Biochemist: This site poses a mixed chemical problem. Oily strand residues sit beside a lysine, and acidic loop residues lie close by, so a binder has to satisfy grease and both signs of charge at once. The target is an ArsR family transcriptional regulator from Candidatus Micrarchaeota, and the binder is a nanobody. Every structure here is a computed model, and whether a mutation helps or hurts binding is likewise a computational judgement, not a measurement.
Target sequence: MGRQANNQGEHKWRHLRVLVKPQNQAIIHLLSDGKPRMPVEICRELKEFPKATLYIAMRELVMKKILIPKIIVEKGKKRKTLTDILGYTLDPDVSELIKLLNEADKLAENISMR
Starting nanobody: EVQLVESGGGLVQAGGSLRLSCAASGFTDSSYIGTWYRQAPGKEREWVAAISSRGNAMYADSVKGRFTISRDNSKNTVYLQMNSLKPEDTAVYYCNVSVRYRGGIYRSYWGQGTQVTVSS

Structure prediction before any mutation:
């Protein structure tokens, strides 16, 4: 059985904190069309955020398994090493999470309007 | 060696239905992401739908409500049920399977494509 202090810190919706950061939400929205994008493409499309901020966000979203890093291989073009990982997509499991979060937010709004 | 065999394409009248299949072989782990793309003549390849190993699905806006992606893990097969087909859906449909490689990184494999033609 885990220690109380550790479990409380780890149980206070810690896995959802990543989704409240504006840069993370922007990346998720951008990738919602399913099109794989390279990090440089994400930075080009989200110019309202500093590049350093976006790279940190992409790494965090990959660590939380919200983004899936993919090796992109196209006909007539070969990328054979792990260091050539160039594209991200959303994990389809994120769609279920977003649906549940939207419903929870709607309920919270209803409570506050009582 | 990972191999994908697509089937189920054909000619159908507008309003009709088709079911595409993508049978995958050459790997022993069913933890893969299935994806359908399509490419019409003279256009860029576009994403259609994706399904996780847990069965959760995402869809392009243009096909939501008309297409359903599904999978049968016992057959390592991904399906795309296409209903209410429109001439705009005419394209070569490609299956893509993303398999875990290492360190949380995936490798993608492509099928050869199957033609879908929707006549008015």
Numbering simply runs along each chain, not by an antibody scheme. Where does the nanobody sit at the start?

Structural biologist: Its CDR3 runs along the target's strand residues Ile68, Pro69, Lys70 and Ile71. Its CDR2 covers the target's Pro92, Asp93 and Ser95, with Met58 reaching Leu90. That is the first incumbent.

Biochemist: The first round is Asn56Ala + Tyr106Leu. In CDR2, Asn56 hydrogen-bonds to the target's Asp93. In CDR3, Tyr106 lies on Ile68, while its backbone pairs with Pro69 and Ile71. What happens?

Structural biologist: The pair scores far below the incumbent, which stays. The model finds no reliable placement for either new residue, so there are no new contacts to read. Losing the polar Asn56 side chain may contribute, but the two mutations can't be separated.

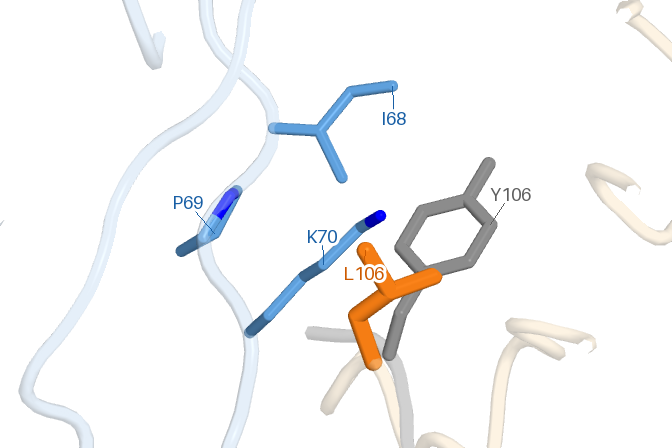
Tyr106Leu laid onto the earlier design's pose, with the old side chain in gray, the new one in orange and the target's Ile68, Pro69 and Lys70 in blue. In every panel, a dashed line is a polar contact in that particular model; the discussion ignores those that don't recur across predictions.

Biochemist: Next is Ser53Gly + Ser108Asp. Ser53, in CDR2, has no lasting contact. Ser108, late in CDR3, only grazes the target's Lys70 and Ile71.

Structural biologist: The predicted effect is positive, and both mutations carry forward. Asp108 now forms a salt bridge with Lys70, while Gly53 still touches nothing steadily. Arg107 gives up its contact with Ile71. The likely gain is opposite charge, an acid meeting the target's lysine, though Gly53 came along with it.

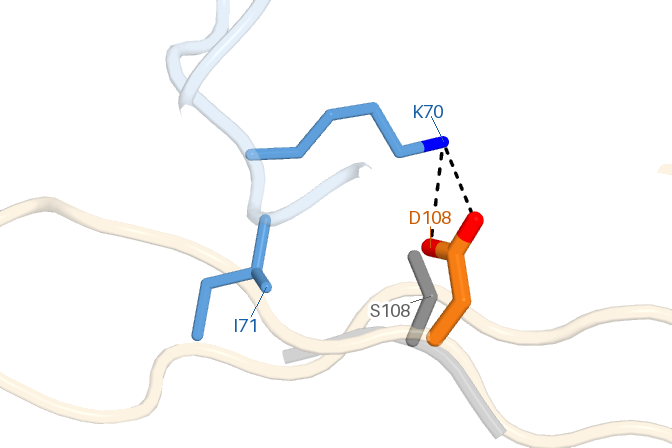
Ser108Asp beside the target's Lys70 and Ile71.

Biochemist: From that incumbent, take Asn56Pro + Arg107Asn. Asn56 still hydrogen-bonds to Asp93, and Arg107 now makes a salt bridge with the target's Glu74.

Structural biologist: This round is predicted to be severely damaging, and the incumbent holds. Neither Pro56 nor Asn107 gets a trustworthy position. Asn107 has no charge to offer Glu74, which may be part of the loss, but Pro56 could be just as responsible.

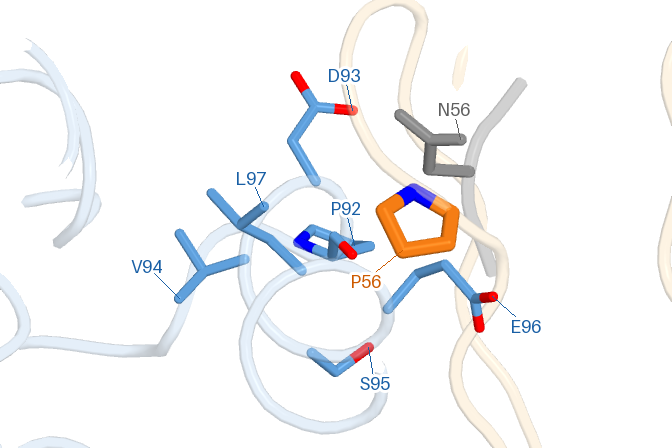
Asn56Pro laid onto the earlier design's pose, near the target's Pro92, Asp93, Val94, Ser95, Glu96 and Leu97.

Biochemist: Asn56 changes again in Ser52Gly + Asn56Ala. Both old side chains, neighbors in CDR2, hydrogen-bond to Asp93, and Ser52 also rests on Pro92.

Structural biologist: The new design scores above the incumbent and replaces it. Gly52 makes only slight contact with Asp91, Pro92 and Asp93. Yet the backbones of Gly53, Arg54, Gly55 and Ala56 all now hydrogen-bond to Asp93. Small side chains probably let the loop's backbone come close to that acid. The round doesn't say which of the two matters more.

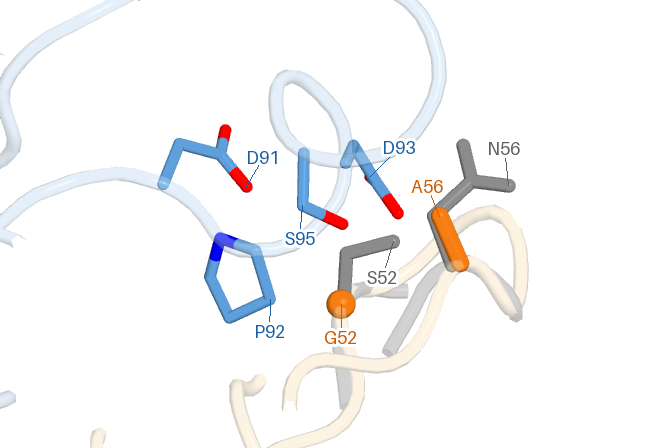
Asn56Ala and Ser52Gly near the target's Asp91, Pro92, Asp93 and Ser95.

Biochemist: Now Arg54Tyr + Ser98Asp. Arg54, in CDR2, lies against Asp93 and hydrogen-bonds to it through its backbone. Ser98, at the start of CDR3, hydrogen-bonds to Lys70.

Structural biologist: The predicted effect is negative, so neither is kept. Tyr54 retains both of Arg54's contacts, and Asp98 even gains a salt bridge with Lys70 while touching Ile68. But the pose shifts, and Ile105 loses Ile71. Tyrosine lacks arginine's positive charge near Asp93, which may count, though the contacts don't settle it.

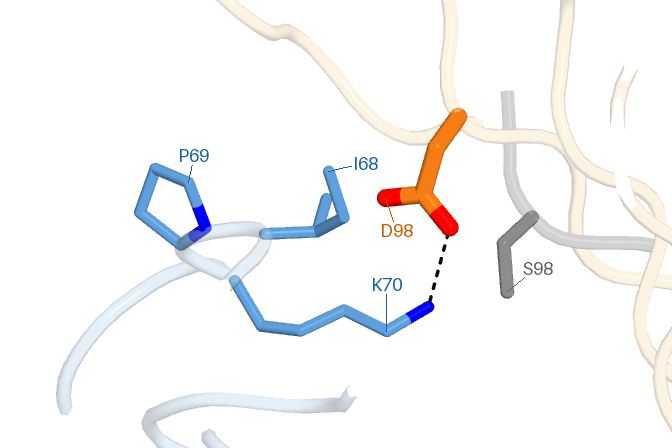
Ser98Asp near the target's Ile68, Pro69 and Lys70.

Biochemist: What about Asp29Ser + Gly104Pro? Asp29, in CDR1, has no steady partner, and Gly104, in CDR3, just brushes the target's Pro69.

Structural biologist: The pair is predicted to be tolerated: it scores level with the incumbent, which is retained. Ser29 still has no steady partner, and Pro104 meets Pro69 as lightly as glycine did. Ile105 loses its contact with Lys70. With so little altered at the mutated positions, a flat result is unsurprising.

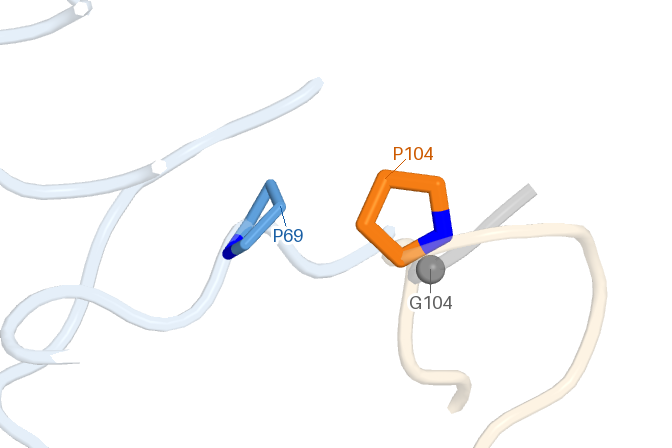
Gly104Pro beside the target's Pro69.

Biochemist: A larger set follows: Ala50Leu + Gly52Arg + Arg54Ser + Ser98Met. Ala50 sits on Pro92, and Gly52 lightly touches Asp91, Pro92 and Asp93. Arg54 lies on Asp93 and bonds to it through its backbone, and Ser98 bonds to Lys70.

Structural biologist: It scores far below the incumbent, and none of the four survives. The model can't place any of them with confidence. Bulk at 50 and 52 may crowd a loop that sits close to the target, but four simultaneous mutations leave the cause open.

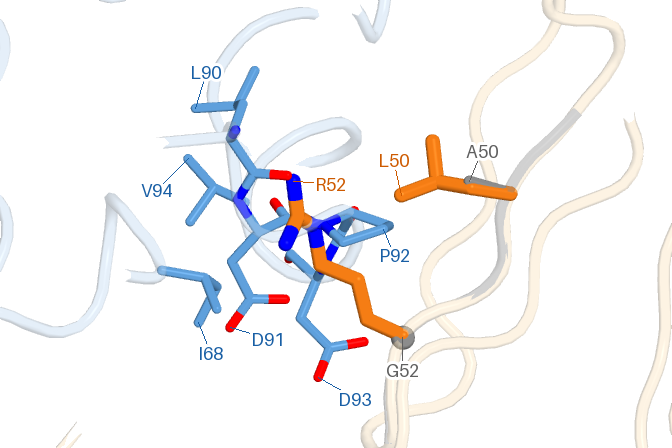
Gly52Arg and Ala50Leu laid onto the earlier design's pose, near the target's Ile68, Leu90, Asp91, Pro92, Asp93 and Val94.

Biochemist: Then Ser98Arg + Gly104Lys, two positive charges in CDR3. As before, Ser98 hydrogen-bonds to Lys70 and Gly104 grazes Pro69.

Structural biologist: A large negative effect is predicted, and the incumbent remains. Again no dependable pose emerges for either residue. Arg98 would bring positive charge toward Lys70, and like charges repel, which is a plausible reason but not an isolated one.

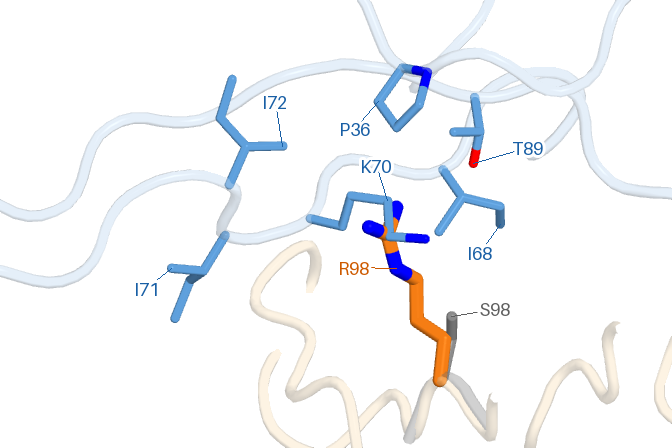
Ser98Arg laid onto the earlier design's pose, near the target's Pro36, Ile68, Lys70, Ile71, Ile72 and Thr89.

Biochemist: The next round is Gly52Tyr + Gly53Ser + Ala56Glu + Ser98Gly. Gly53 and Ala56 both use their backbones to hold Asp93, Ala56 also lies against it, Gly52 touches it lightly, and Ser98 holds Lys70.

Structural biologist: These mutations are predicted to be highly damaging together, and all are dropped. The nanobody takes a different pose. Tyr52 lands on Ile71 and Leu86, Ser53 hydrogen-bonds to Asp84 through both side chain and backbone, and Gly98 pairs its backbone with Ile71 and Val73. Glu56 finds no steady partner. An acid at 56 would probably be repelled by Asp93.

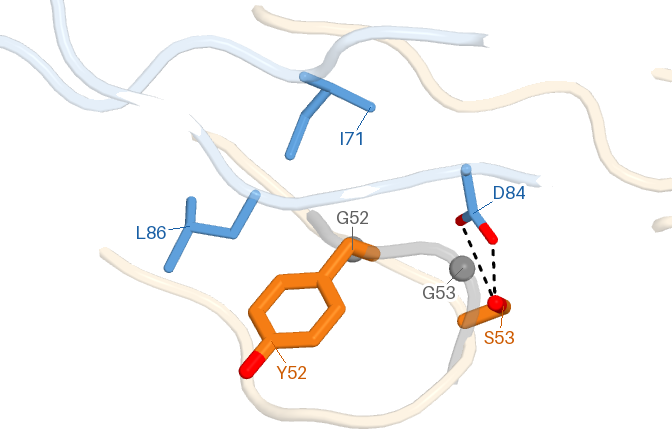
Gly52Tyr and Gly53Ser, with the old binder laid onto the new pose, near the target's Ile71, Asp84 and Leu86.

Biochemist: Met58Leu + Ser98Gly looks gentler. Met58, at the end of CDR2, nestles among the target's Ser32, Leu90, Pro92 and Ser95. Ser98 hydrogen-bonds to Lys70.

Structural biologist: Still, it scores far below the incumbent, which is unchanged. Neither residue has a reliable modelled position. Gly98 has no side chain with which to hydrogen-bond to Lys70, but that alone hardly accounts for so large a drop, and the contacts don't explain the rest.

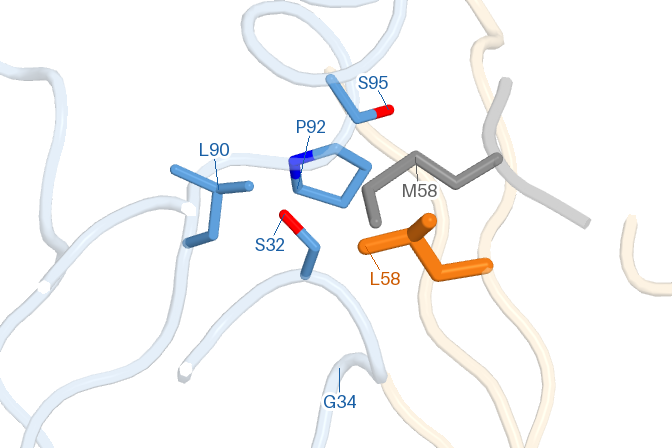
Met58Leu near the target's Ser32, Gly34, Leu90, Pro92 and Ser95.

Biochemist: Ser98Gly returns, now with Tyr106Phe. Tyr106 covers Ile68 and Lys70, and its backbone pairs with Pro69 and Ile71.

Structural biologist: The predicted effect is strongly negative, and neither mutation is kept. Phe106 reaches Ile68 and Pro69, but the pose shifts and the backbone pairing at 106 disappears. Gly98 touches nothing steadily. Asn96 gains a hydrogen bond to Lys70, and Asp108 lies against that lysine. Against this, Gly55 lets go of Asp93, Ala57 of Ser95 and Tyr101 of Ile71. The lost contacts fit the poorer score, though they don't show which mutation starts the shift.

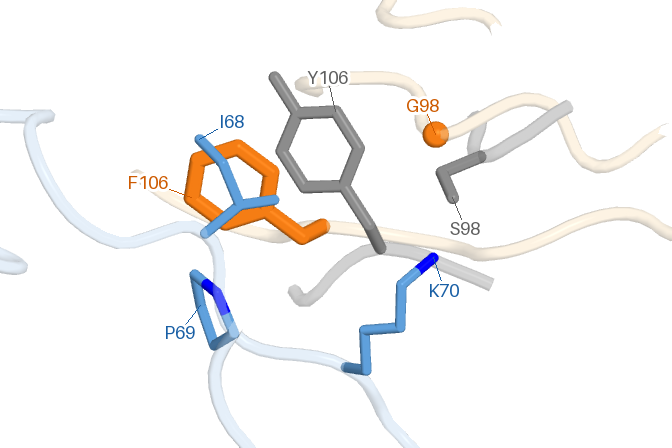
Tyr106Phe and Ser98Gly near the target's Ile68, Pro69 and Lys70.

Biochemist: Consider Ile51Tyr + Gly52His + Arg54Ala + Asp108Glu. Ile51 and Gly52 make only light contact, Ile51 with Pro92 and Gly52 with Asp91, Pro92 and Asp93. Arg54 lies on Asp93 and bonds to it through its backbone, and Asp108 is in its salt bridge with Lys70.

Structural biologist: This combination is predicted to be very damaging, so the incumbent stands. No new residue is placed convincingly. Glu108 keeps the negative charge, so the trouble may well lie in CDR2, where two larger rings enter and Arg54's charge disappears.

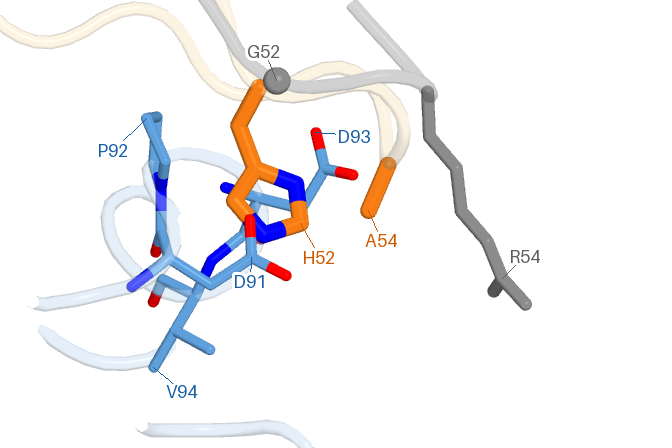
Gly52His and Arg54Ala laid onto the earlier design's pose, near the target's Asp91, Pro92, Asp93 and Val94.

Biochemist: Met58 is up again, in Met58Trp + Ile105Gln. Met58 has the same four neighbors, and Ile105, in CDR3, is tucked against Lys70, Ile71 and Leu86.

Structural biologist: Far below the incumbent again, and both are discarded. The model offers no firm position for Trp58 or Gln105. Glutamine is polar where isoleucine met mostly oily neighbors, a likely cost, but tryptophan's bulk could matter equally.

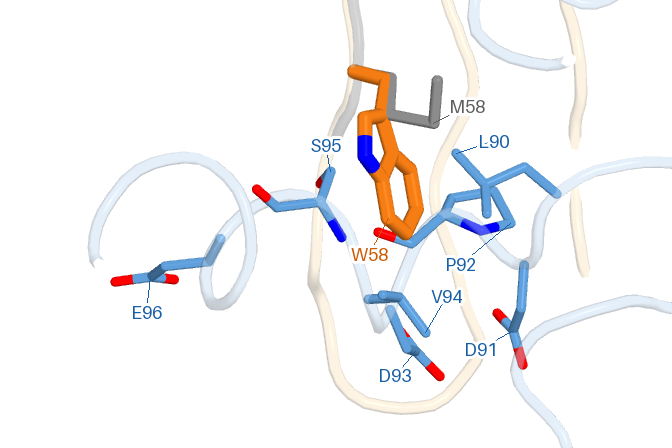
Met58Trp laid onto the earlier design's pose, near the target's Leu90, Asp91, Pro92, Asp93, Val94, Ser95 and Glu96.

Biochemist: And Ile51Met + Met58Val? Ile51 lightly touches Pro92, and Met58 is still set among Ser32, Leu90, Pro92 and Ser95.

Structural biologist: The predicted effect is negative, and large, so the incumbent is kept. Neither side chain settles into a credible pose. Valine is shorter than methionine and may fill less of that patch, though Met51 changes at the same time.

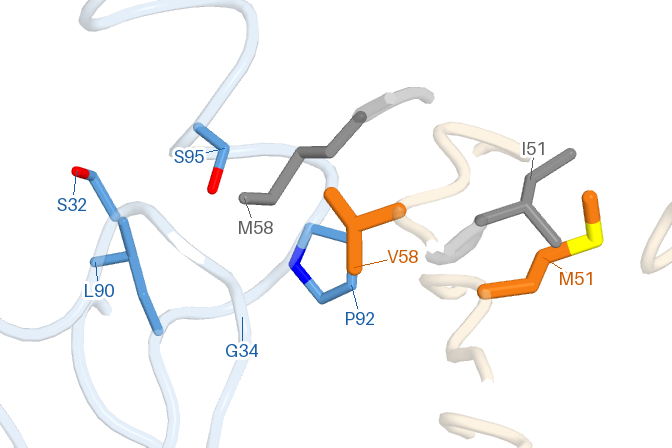
Met58Val and Ile51Met near the target's Ser32, Gly34, Leu90, Pro92 and Ser95.

Biochemist: Now Asp29Ser + Val99Leu + Gly104Pro + Tyr106Leu. Asp29 and Val99 have no steady contacts, Gly104 grazes Pro69, and Tyr106 covers Ile68 and Lys70 while its backbone pairs with Pro69 and Ile71.

Structural biologist: The set is predicted to be advantageous, and all four carry forward. Leu106 keeps every contact Tyr106 had, Pro104 now sits firmly on Pro69, and Arg107 regains Ile71. Ile33 lets go of Ile68, and residues 29 and 99 remain without steady partners. Oily side chains suit this strand, which may be the reason. Asp29Ser + Gly104Pro was neutral earlier, so the gain probably needs Leu99, Leu106 or the combination.

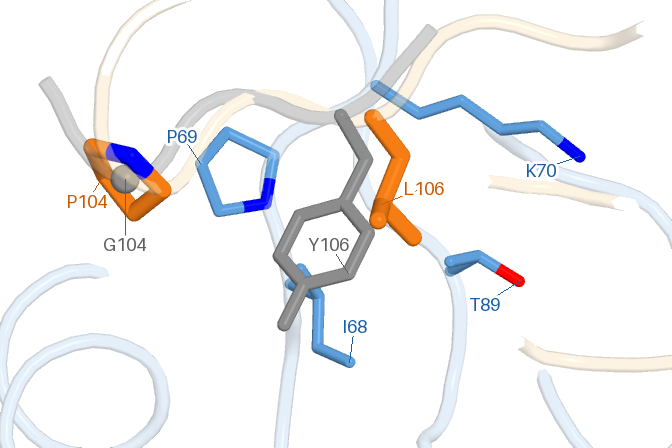
Tyr106Leu and Gly104Pro near the target's Ile68, Pro69, Lys70 and Thr89.

Biochemist: Back to CDR2, with Gly52Ser + Gly53Phe. Gly52 only skims Asp91, Pro92 and Asp93, while Gly53 gives Asp93 a backbone hydrogen bond.

Structural biologist: The pair scores below the incumbent and is not adopted. Ser52 does recover its hydrogen bond to Asp93 and its contact with Pro92. Phe53, however, touches nothing steadily, and the backbone bonds from 53, 54, 55 and 56 to Asp93 all vanish. One side-chain bond seems a poor exchange for four from the backbone.

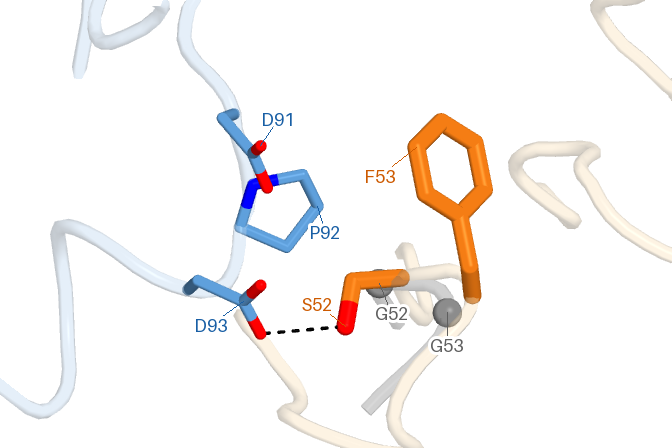
Gly52Ser and Gly53Phe near the target's Asp91, Pro92 and Asp93.

Biochemist: Finally, Gly52Ser + Gly53Ala + Ala56Asn + Leu106Tyr. Gly53 and Ala56 hold Asp93 through their backbones, Gly52 skims it, and Leu106 covers Ile68 and Lys70, with its backbone paired to Pro69 and Ile71.

Structural biologist: The predicted effect is negative, and the incumbent stays. Tyr106 matches Leu106 contact for contact, and Ile33 regains Ile68. Ser52 and Asn56 both hydrogen-bond to Asp93, but Ala53 has no steady contact, and the backbone bonds from Arg54 and Gly55 are gone. The loss therefore more likely comes from CDR2, though the round doesn't prove it.

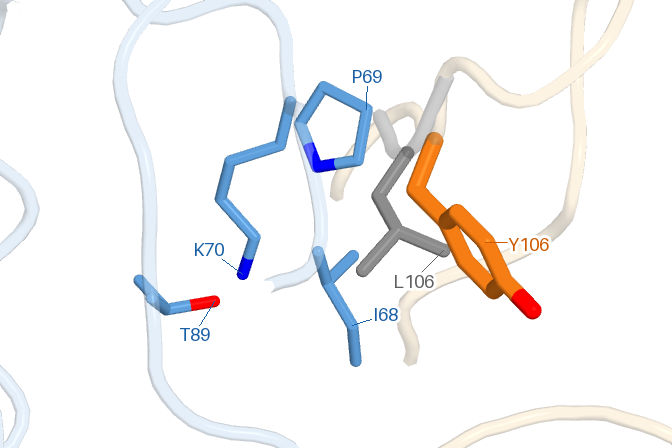
Leu106Tyr near the target's Ile68, Pro69, Lys70 and Thr89.

Biochemist: So which design finishes as the overall best?

Structural biologist: The one that gained Ser29, Leu99, Pro104 and Leu106, on top of Gly52, Gly53, Ala56 and Asp108. It scores far above the starting design, and its modelled interface is confident.
Final nanobody: EVQLVESGGGLVQAGGSLRLSCAASGFTSSSYIGTWYRQAPGKEREWVAAIGGRGAAMYADSVKGRFTISRDNSKNTVYLQMNSLKPEDTAVYYCNVSLRYRGPILRDYWGQGTQVTVSS

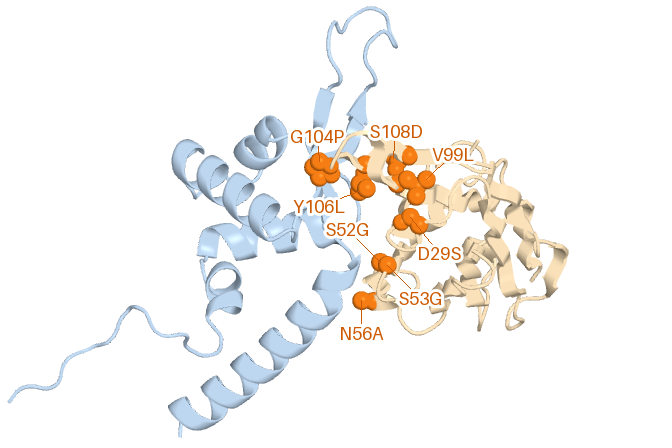
The whole final complex, with the target in pale blue, the binder in pale orange and the side chains that differ from the start as orange spheres.

Biochemist: What, then, does this target want from a binder?

Structural biologist: Around the target's Asp93, the predictions favor a compact CDR2 loop that offers its backbone: glycine at 52 and 53, and alanine at 56. Every later replacement there scored lower, though always in company. Asn56Ala also failed once, alongside Tyr106Leu in the starting design, so its benefit may depend on context.

Keep Arg54 and Met58. Tyrosine, serine and alanine at 54 all came with losses, as did leucine, tryptophan and valine at 58, each time with other mutations present.

Biochemist: And along the strand?

Structural biologist: The predictions favor oily side chains there: Ile105 on Ile71 and Leu86, Pro104 on Pro69, and leucine at 106, though tyrosine at 106 makes the same contacts. For the target's Lys70, they favor an acid at 108 and the small, polar Ser98. Aspartate, methionine, arginine and glycine at 98 all appeared in losing rounds. Arg107 can pair with the target's Glu74.

What to avoid is bulk or negative charge in the loop facing Asp93, and added positive charge near Lys70. Because nearly every mutation traveled with others, these are leanings from predictions, not proven rules.